# Antibody substitutions against the caspase-10 DED domain

Target, the DED domain of human caspase-10: SFREKLLIIDSNLGVQDVENLKFLCIGLVPNKKLEKSSSASDVFEHLLAEDLLSEEDPFFLAELLYIIRQKKLLQHLNC

Starting Fv, with heavy (HC) and light (LC) chains each numbered sequentially: VH: QVQLVQSGAEVKKPGASVKVSCKASGYTSTNYAIHWVRQAPGQGLEWVGWIDPNKDLDFYAQKFRGRVTMTRDTSISTAYMELSRLRSDDTAVYYCARIDTSRETRLNYLDPWGRGTLVTVSS VL: QAVLTQPPSVSGAPGQRVTISCTGSSSKRYSVLSVHWYQQLPGTAPKLLIYENNKRPSGVPDRFSGSKSGTSASLAITGLQAEDEADYYCQSSLRYSQAFVFGGGTQLTVL

Predicted starting complex, target first:
């Protein structure tokens, strides 16, 4: 499922990757939610909630992964 | 008061590369990104990309990917833009401009701007 | 397809009011965040004029004002002066990308 693919992506991301994802989401996800996020999965849930991510439209997340130099993880997304 | 000081004008031949610098002065470095924006003669502003020198992240407009590289030297508060395989339609003034990326507010406007660096590409 | 559309030119007489529009896309994919405005005097770098739709930086006269409603943003200049003759650009960020976008620019002529 799509959520299983997001978990695989999360498992391949370290602490610095999560901090970079949170940084790139400033102004798009409410700051209080970002401050409470400690994993990539937390960030992904906020992206889903803000309608910035869906199975049919994963391109924003794909761009974020590209920016943080995790292009290999794009294989798990339909884009 | 933050100022952005850019390197001087360049004249290049098609196929060459150019590297433009942008030095930030007048403040202690904090959370910011440097954006590069170009303007061909008589044309509008065109966004090229950005680099965050402190987070070591960069992102380029699709049109420039594969030809542009943005780098930095944080010890001298300087960002660089290098454009390769130059063509005559790369002739433009290349501006650097700053955006504040501080934690509480990600301000998405450009202030200040450098004075620009004219790059002329001609055979 | 332009994400931010501006008229190529506007004109006004000294003392009059002019407005410059900046229209974003109605599609979700190309929607933008807050709109900012820059003034570019001939031969100079752009200068921030209005930020976050309607805020003025220190040093910008209050005869410059901005607004945004839905996908339409506007810059208004009242008490038009000869030195206002310049190019004006709107700029925003795409909501679903880390990219910035500029409008095509508007040449203001003071008659």
């Amino acid at each position: 499922s799509f959520r299983e693919k997001l978990l695989i992506i999360d498992s391949n991301l370290g602490v610095q990757d999560v901090e970079n994802l949170k940084f790139l989401c400033i102004g798009l996800v409410p700051n209080k939610k970002l401050e409470k996020s400690s994993s990539a999965s937390d960030v992904f849930e906020h992206l889903l909630a803000e309608d910035l991510l869906s199975e049919e439209d994963p391109f924003f997340l794909a761009e974020l992964l590209y920016i943080i130099r995790q292009k290999k993880l794009l294989q798990h997304l339909n884009c | 008061q933050v100022q952005l000081v850019q390197s001087g004008a360049e004249v290049k031949k098609p196929g060459a590369s150019v590297k433009v610098s942008c030095k930030a002065s007048g403040y202690t470095s904090t959370n910011y990104a440097i954006h590069w924006v170009r303007q061909a003669p008589g044309q509008g502003l065109e966004w090229v990309g950005w680099i965050d020198p402190n987070k070591d992240l960069d992102f380029y407009a699709q049109k420039f990917r594969g030809r542009v590289t943005m780098t930095r030297d944080t010890s001298i508060s300087t960002a660089y833009m290098e454009l390769s395989r130059l063509r005559s339609d790369d002739t433009a003034v290349y501006y650097c401009a700053r955006i504040d990326t501080s934690r509480e507010t990600r301000l998405n406007y450009l202030d200040p701007w450098g004075r620009g660096t004219l790059v002329t590409v001609s055979s | 397809q332009a994400v931010l559309t501006q008229p190529p030119s506007v004109s006004g007489a000294p003392g009059q009011r002019v407005t410059i529009s900046c229209t974003g896309s109605s599609s979700k994919r190309y929607s933008v965040l807050s709109v900012h405005w820059y003034q570019q005097l001939p031969g100079t770098a752009p200068k921030l004029l209005i930020y976050e739709n309607n805020k003025r930086p220190s040093g910008v006269p209050d005869r410059f004002s901005g607004s945004k409603s839905g996908t339409s943003a506007s810059l208004a200049i009242t008490g038009l002066q000869a030195e206002d003759e310049a190019d004006y650009y709107c700029q925003s960020s795409l909501r679903y990308s880390q990219a910035f976008v500029f409008g095509g620019g508007t040449q203001l002529t003071v008659l």

All structures and outcomes here are computed predictions, untested by experiment.

## Step 1

Problem: How is binding affected by HC p.Asn108Thr, LC p.Ser31Ala and LC p.Gln98Pro? Only LC Gln98 has steady contacts, hydrogen-bonding to target Leu24 and Glu63 and lying against Leu24, Leu64 and Ile67.

Solution: Very negatively, the prediction says. Proline keeps only target Ile67. It lacks both a side-chain amide and a backbone NH, so the lost hydrogen bonds probably contribute.

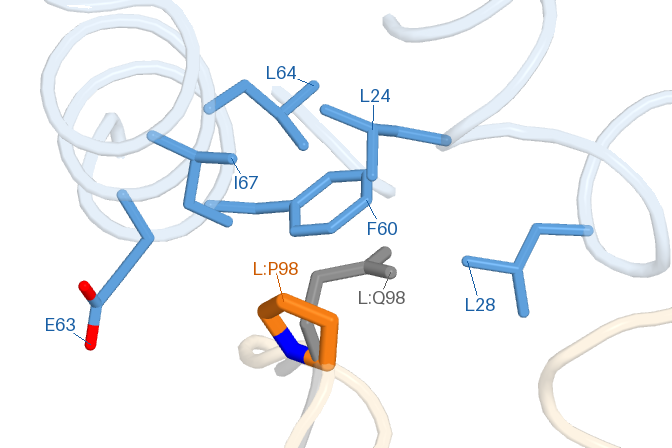
LC p.Gln98Pro near target Leu24, Glu63 and Ile67, with the old side chain gray, the new orange and the target blue. Here and below, any dashes link polar atoms that lie close in one sampled model; the discussion ignores those that don't recur across predictions.

## Step 2

Problem: Do HC p.Asp56Thr and p.Arg103Met leave binding unchanged? The aspartate makes a salt bridge and backbone hydrogen bond with target Arg69; the arginine grazes target Ile26.

Solution: No, predicted binding falls sharply. Methionine still grazes Ile26, but threonine loses Arg69, and neighboring HC Lys55 leaves target Phe23. The branched threonine may unsettle this loop.

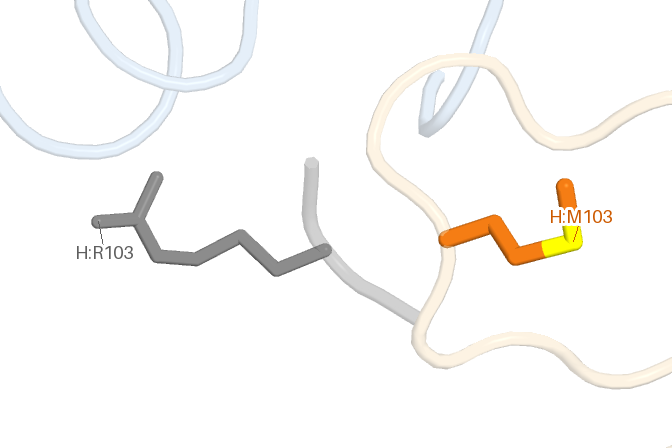
HC p.Arg103Met, with the old binder overlaid on the new pose.

## Step 3

Problem: Are HC p.Thr101Trp and LC p.Tyr96Met harmful or helpful? The original residues rest on target Phe23 and Leu52, respectively.

Solution: Helpful, by prediction, and this becomes the running best. Both keep their partners. Either might fit its hydrophobic neighbor better, but the contacts do not explain the gain.

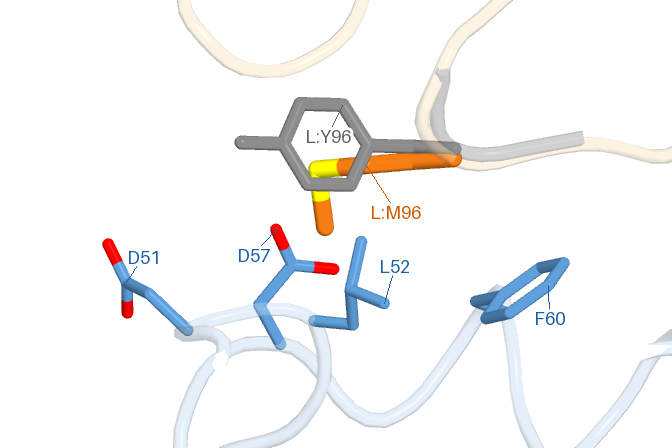
LC p.Tyr96Met near target Leu52 and Phe60.

## Step 4

Problem: How do HC p.Lys55Arg and p.Asp58Glu affect binding? The lysine lies against target Phe23; the aspartate pairs with target Arg69.

Solution: Hardly at all in the model, so neither is kept. Both charges and both contacts survive, which likely explains the tie.

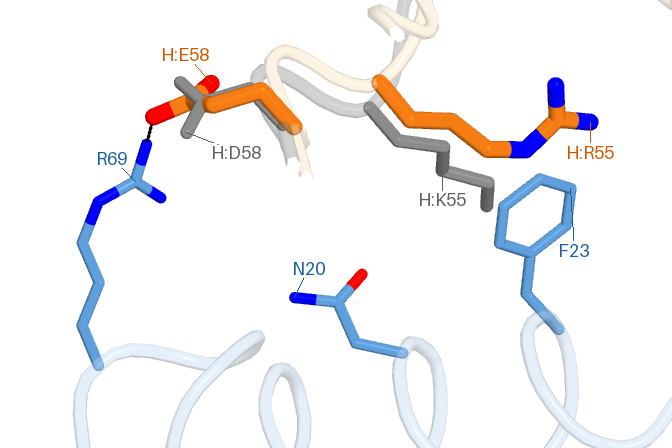
HC p.Lys55Arg and p.Asp58Glu with target Phe23 and Arg69.

## Step 5

Problem: Is binding unchanged by HC p.Lys55Phe and p.Leu57Asn? Both original residues touch target Phe23, and the leucine also reaches Asn20 and Ile67.

Solution: No, expected binding drops steeply, and the antibody cannot be placed reliably. Polar asparagine may suit the leucine's largely hydrophobic surroundings poorly, though its effect is not isolated.

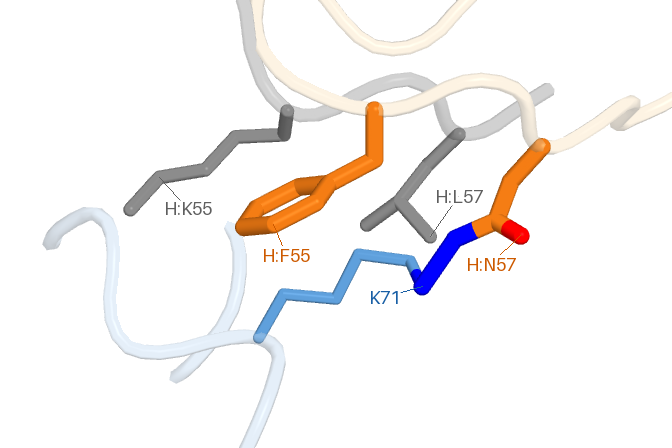
HC p.Lys55Phe and p.Leu57Asn with target Lys71, the old binder overlaid on the new pose.

## Step 6

Problem: Do HC p.Lys55Arg, p.Asp56Asn and p.Ile99Gln harm or help? The lysine touches target Phe23, the aspartate's backbone bonds to target Arg69, and the isoleucine has no steady partner.

Solution: They are predicted to help slightly, and all are carried forward. The contacts at these positions persist, leaving the gain unexplained. Asparagine is plausibly tolerated because a backbone bond needs no side-chain charge.

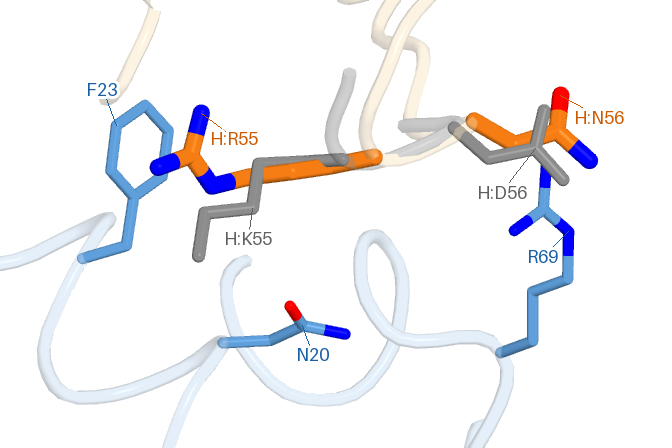
HC p.Lys55Arg and p.Asp56Asn with target Phe23 and Arg69.

## Step 7

Problem: How does binding respond to HC p.Arg103Phe and LC p.Lys28Asn? The arginine brushes target Ile26 and Asn31; the lysine forms a salt bridge with target Asp51.

Solution: Predicted binding scarcely moves, and the running best stands. Phenylalanine's backbone bonds to Asn31, perhaps offsetting the lost bridge, as asparagine only skims Asp51.

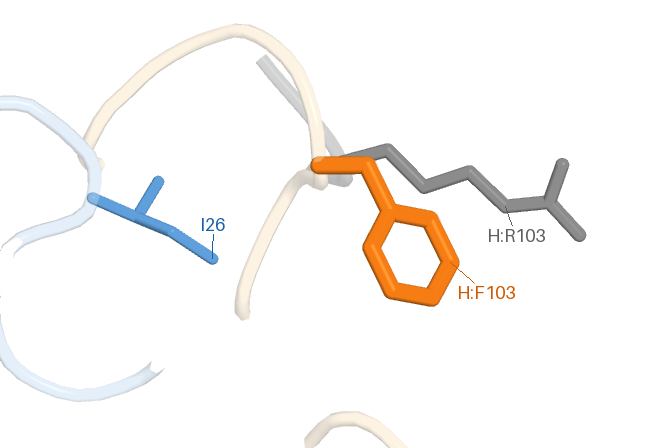
HC p.Arg103Phe beside target Ile26.

## Step 8

Problem: Do HC p.Trp101Val and p.Arg106Gln leave binding unchanged? The current residues lean on target Phe23 and Ile26, respectively.

Solution: Yes, essentially unchanged as modelled, and neither is adopted. The smaller replacements reach the same partners, suggesting these contacts need neither bulk nor charge.

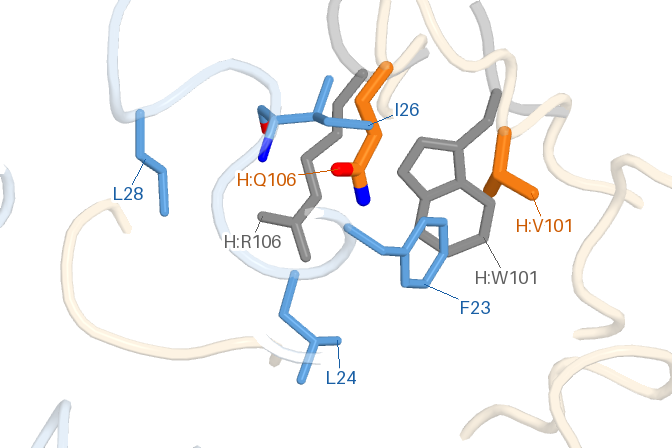
HC p.Trp101Val and p.Arg106Gln with target Phe23 and Ile26.

## Step 9

Problem: Are HC p.Arg55Trp, p.Phe59Arg and p.Arg106Val harmful or helpful? On the target, the first position touches Phe23, the second Glu63, Tyr66 and Ile67, and the third Ile26.

Solution: Very harmful, by prediction, with no dependable binding geometry. Replacing a ring with a charge beside Ile67 could be costly, but any of the three may be responsible.

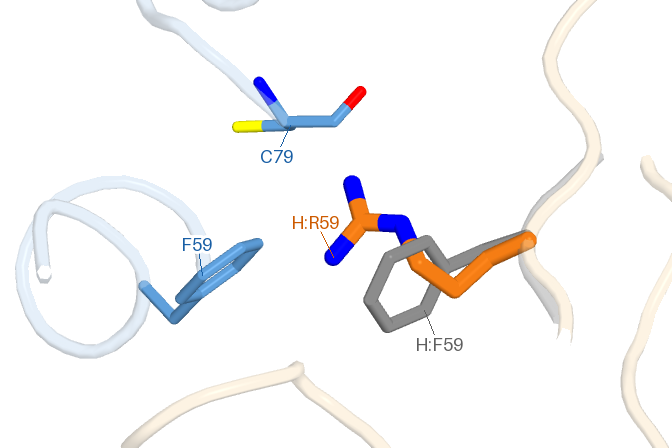
HC p.Phe59Arg with target Phe59 and Cys79, the old binder overlaid on the new pose.

## Step 10

Problem: How is binding affected by HC p.Arg55Met and p.Asp58Trp? The arginine rests on target Phe23; the aspartate pairs with target Arg69.

Solution: Very negatively in the model, which leaves the antibody's placement uncertain. Tryptophan may be too bulky here, though no reliable contacts confirm this or clear the methionine.

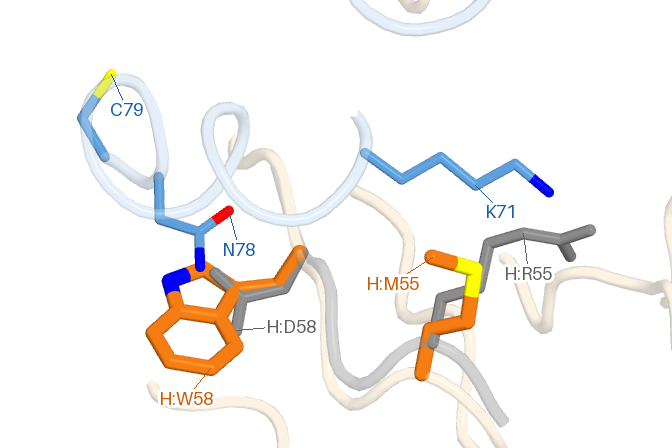
HC p.Arg55Met and p.Asp58Trp with target Lys71, Asn78 and Cys79, the old binder overlaid on the new pose.

## Step 11

Problem: Does binding stay level with HC p.Arg55Lys and LC p.Met96Asn? The arginine contacts target Phe23, the methionine target Leu52.

Solution: No, predicted binding goes down. Lysine keeps Phe23, while asparagine trades Leu52 for target Phe60 and a hydrogen bond to Asp57. HC Leu57 also loses target Asn20 and Ile67, so disturbed packing may contribute.

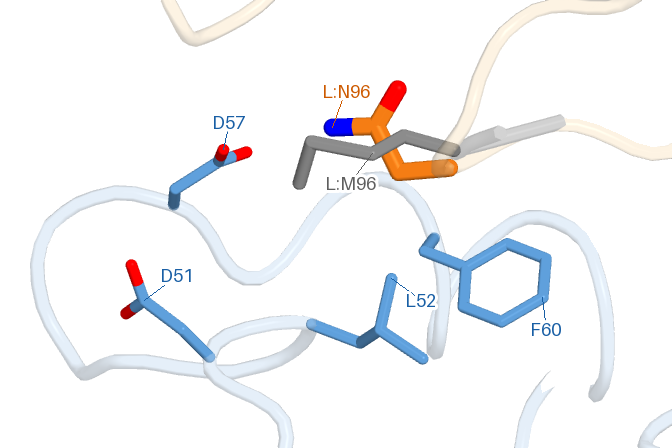
LC p.Met96Asn with target Leu52, Asp57 and Phe60.

## Step 12

Problem: Do HC p.Asn56Trp and p.Arg103Trp harm or help? The asparagine's backbone bonds to target Arg69; the arginine grazes target Ile26 and Asn31.

Solution: They greatly harm predicted binding. HC Trp56 keeps the bond and lies against target Gln16 and Arg69, while HC Trp103 meets target Phe23 and Ile26. However, the antibody shifts, taking HC Trp50 off target Leu24 and Ile67. The added bulk probably costs more packing than it supplies.

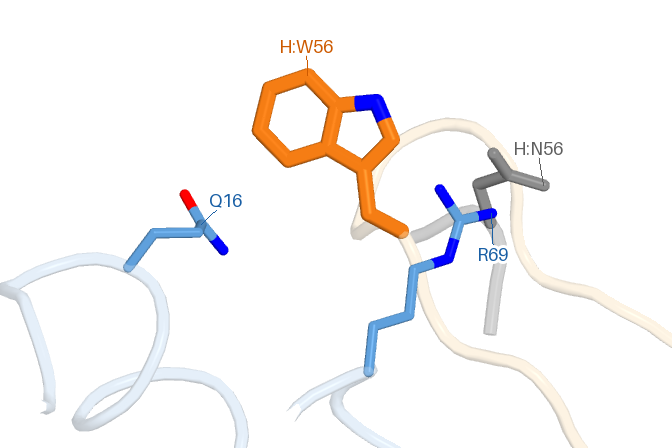
HC p.Asn56Trp with target Gln16 and Arg69.

## Step 13

Problem: How do HC p.Arg55Tyr, p.Asn56His and p.Asp58Tyr affect binding? The first position touches target Phe23; the others hold target Arg69.

Solution: Very little, by prediction, so the running best stays. HC Tyr55 keeps Phe23, and histidine only brushes Arg69. HC Tyr58 rests against Arg69 and hydrogen-bonds to it, possibly standing in for the salt bridge.

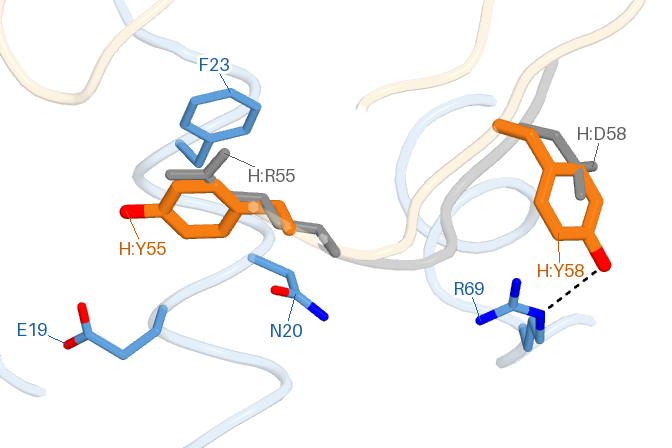
HC p.Arg55Tyr and p.Asp58Tyr with target Phe23 and Arg69.

## Step 14

Problem: Is binding unchanged by HC p.Trp101Val and LC p.Met96Glu? The tryptophan touches target Phe23, the methionine target Leu52.

Solution: Yes, computed binding is about equal, and neither is kept. Valine retains Phe23. Glutamate sits near negatively charged target Asp57, and LC Lys28 loses its salt bridge; the contacts do not explain why this costs so little.

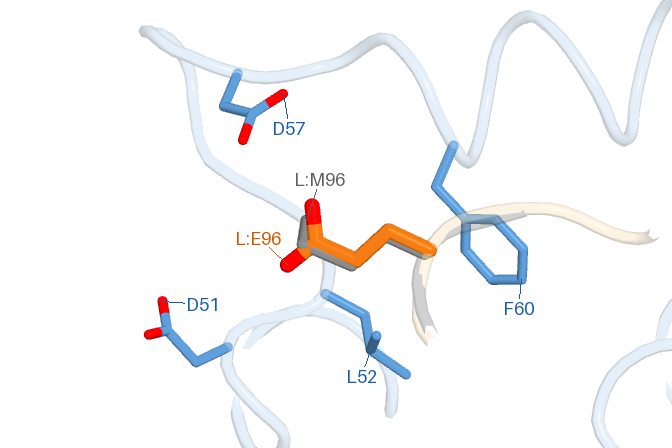
LC p.Met96Glu near target Asp51, Leu52 and Asp57.

## Step 15

Problem: Are HC p.Asp58Met and p.Trp101Thr harmful or helpful? The aspartate pairs with target Arg69; the tryptophan meets target Phe23.

Solution: Neither, the model suggests, and the running best holds. Threonine keeps Phe23, while methionine merely skims target Ile67 and Arg69, so the salt bridge seems dispensable.

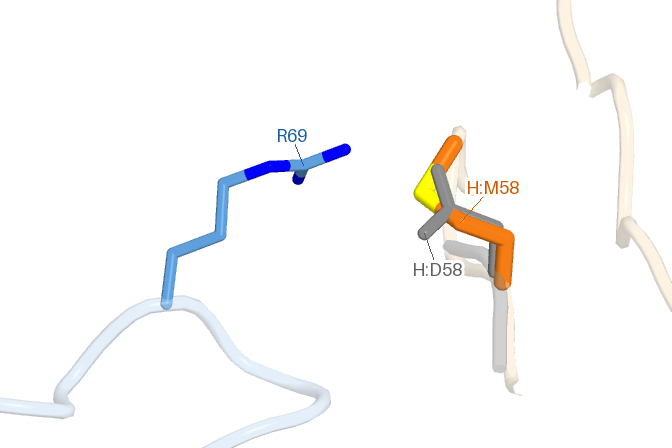
HC p.Asp58Met beside target Arg69.

## Step 16

Problem: How does binding respond to HC p.Phe59His and LC p.Met96Arg? The phenylalanine covers target Glu63, Tyr66 and Ile67; the methionine touches target Leu52.

Solution: Little change is predicted, and neither is adopted. Histidine keeps Glu63 and Ile67, hydrogen-bonding to the former, while arginine forms salt bridges with target Asp51 and Asp57. The cost of shedding water may cancel these polar gains.

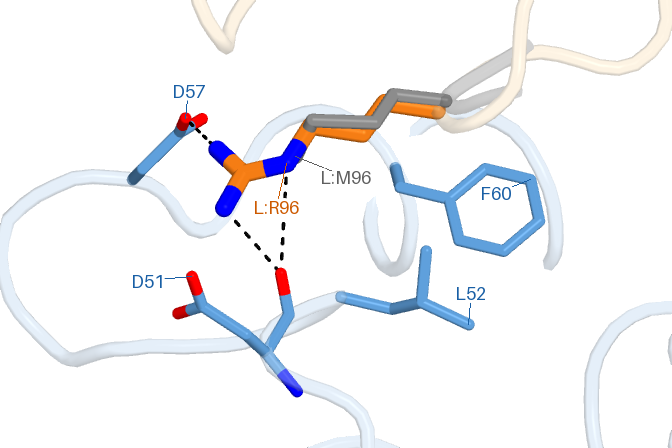
LC p.Met96Arg with target Asp51 and Asp57.

## Step 17

Problem: Do HC p.Asp58Glu and LC p.Ser93Lys leave binding unchanged? The aspartate pairs with target Arg69; the serine has no steady partner.

Solution: No, predicted binding rises slightly, giving a new running best. Glutamate keeps the bridge, lysine grazes target Leu28, and HC Arg106 gains a hydrogen bond to target Phe23's backbone. Subtle loop adjustments may be responsible, but neither substitution can be credited alone.

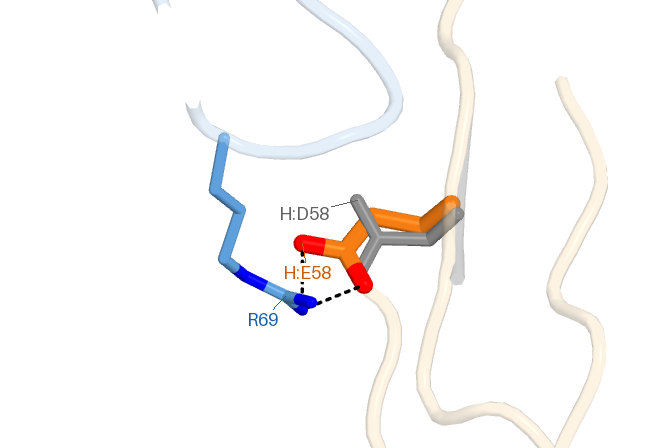
HC p.Asp58Glu beside target Arg69.

## Step 18

Problem: Do HC p.Arg106Met and LC p.Arg29Ile harm or help? HC Arg106 lies against target Phe23 and Ile26, bonding to the former's backbone; LC Arg29 brushes target Phe59.

Solution: Neither, by prediction, so the running best remains. Methionine keeps both partners without the hydrogen bond, suggesting that packing suffices there. Isoleucine only grazes target Asp57.

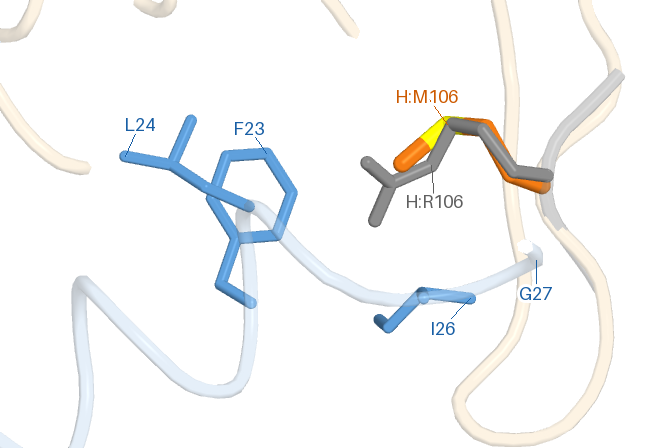
HC p.Arg106Met with target Phe23 and Ile26.

## Step 19

Problem: How is binding affected by HC p.Trp50Tyr and p.Trp101Tyr? The first tryptophan spans target Leu24 and Ile67; the second touches target Phe23.

Solution: Negatively, in the model. HC Tyr101 keeps Phe23, but HC Tyr50 hardly reaches Leu24 and Ile67. Its smaller ring probably covers this hydrophobic patch less well.

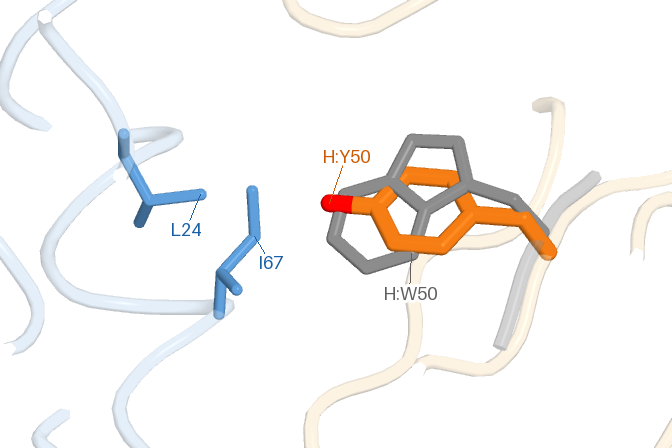
HC p.Trp50Tyr with target Leu24 and Ile67.

## Which design ranks highest?

The design from step 17 is predicted to bind far better than the start. It carries HC p.Lys55Arg, p.Asp56Asn, p.Asp58Glu, p.Ile99Gln and p.Thr101Trp, plus LC p.Ser93Lys and p.Tyr96Met.

Final sequence: VH: QVQLVQSGAEVKKPGASVKVSCKASGYTSTNYAIHWVRQAPGQGLEWVGWIDPNRNLEFYAQKFRGRVTMTRDTSISTAYMELSRLRSDDTAVYYCARQDWSRETRLNYLDPWGRGTLVTVSS VL: QAVLTQPPSVSGAPGQRVTISCTGSSSKRYSVLSVHWYQQLPGTAPKLLIYENNKRPSGVPDRFSGSKSGTSASLAITGLQAEDEADYYCQSKLRMSQAFVFGGGTQLTVL

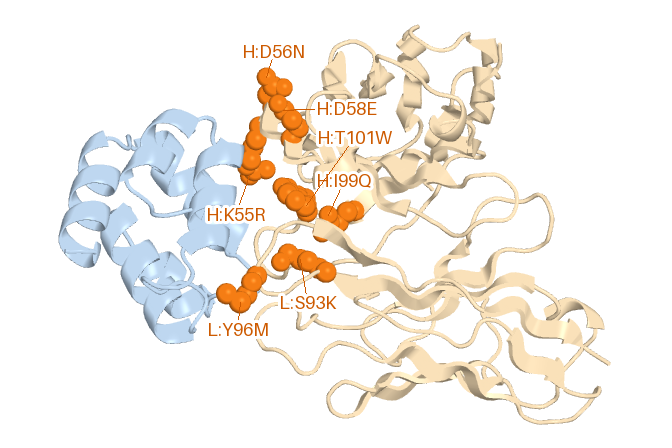
The final complex, target pale blue and binder pale orange, with side chains that differ from the start as orange spheres.

## What does this target want from a binder?

The predictions favor hydrophobic cover over target Phe23, Leu24 and Ile67: a large aromatic at HC 50, leucine at HC 57 and a ring at HC 59. They also favor glutamine at LC 98, hydrogen-bonding to target Leu24 and Glu63, with LC Ser97 likewise bonding to Glu63.

The surrounding positions look more tolerant. HC 55, 101 and 106 accept varied side chains against target Phe23 and Ile26. Near target Arg69, the best design has asparagine at HC 56 and glutamate at HC 58, though the charge appears optional. Methionine at LC 96 suits target Leu52, and variants with a charge there bring no predicted gain.

The predictions caution against proline at LC 98, asparagine at HC 57 or LC 96, tyrosine at HC 50, arginine at HC 59, threonine at HC 56, and tryptophan at HC 56 or 58. Each came with other substitutions, so individual blame remains an inference.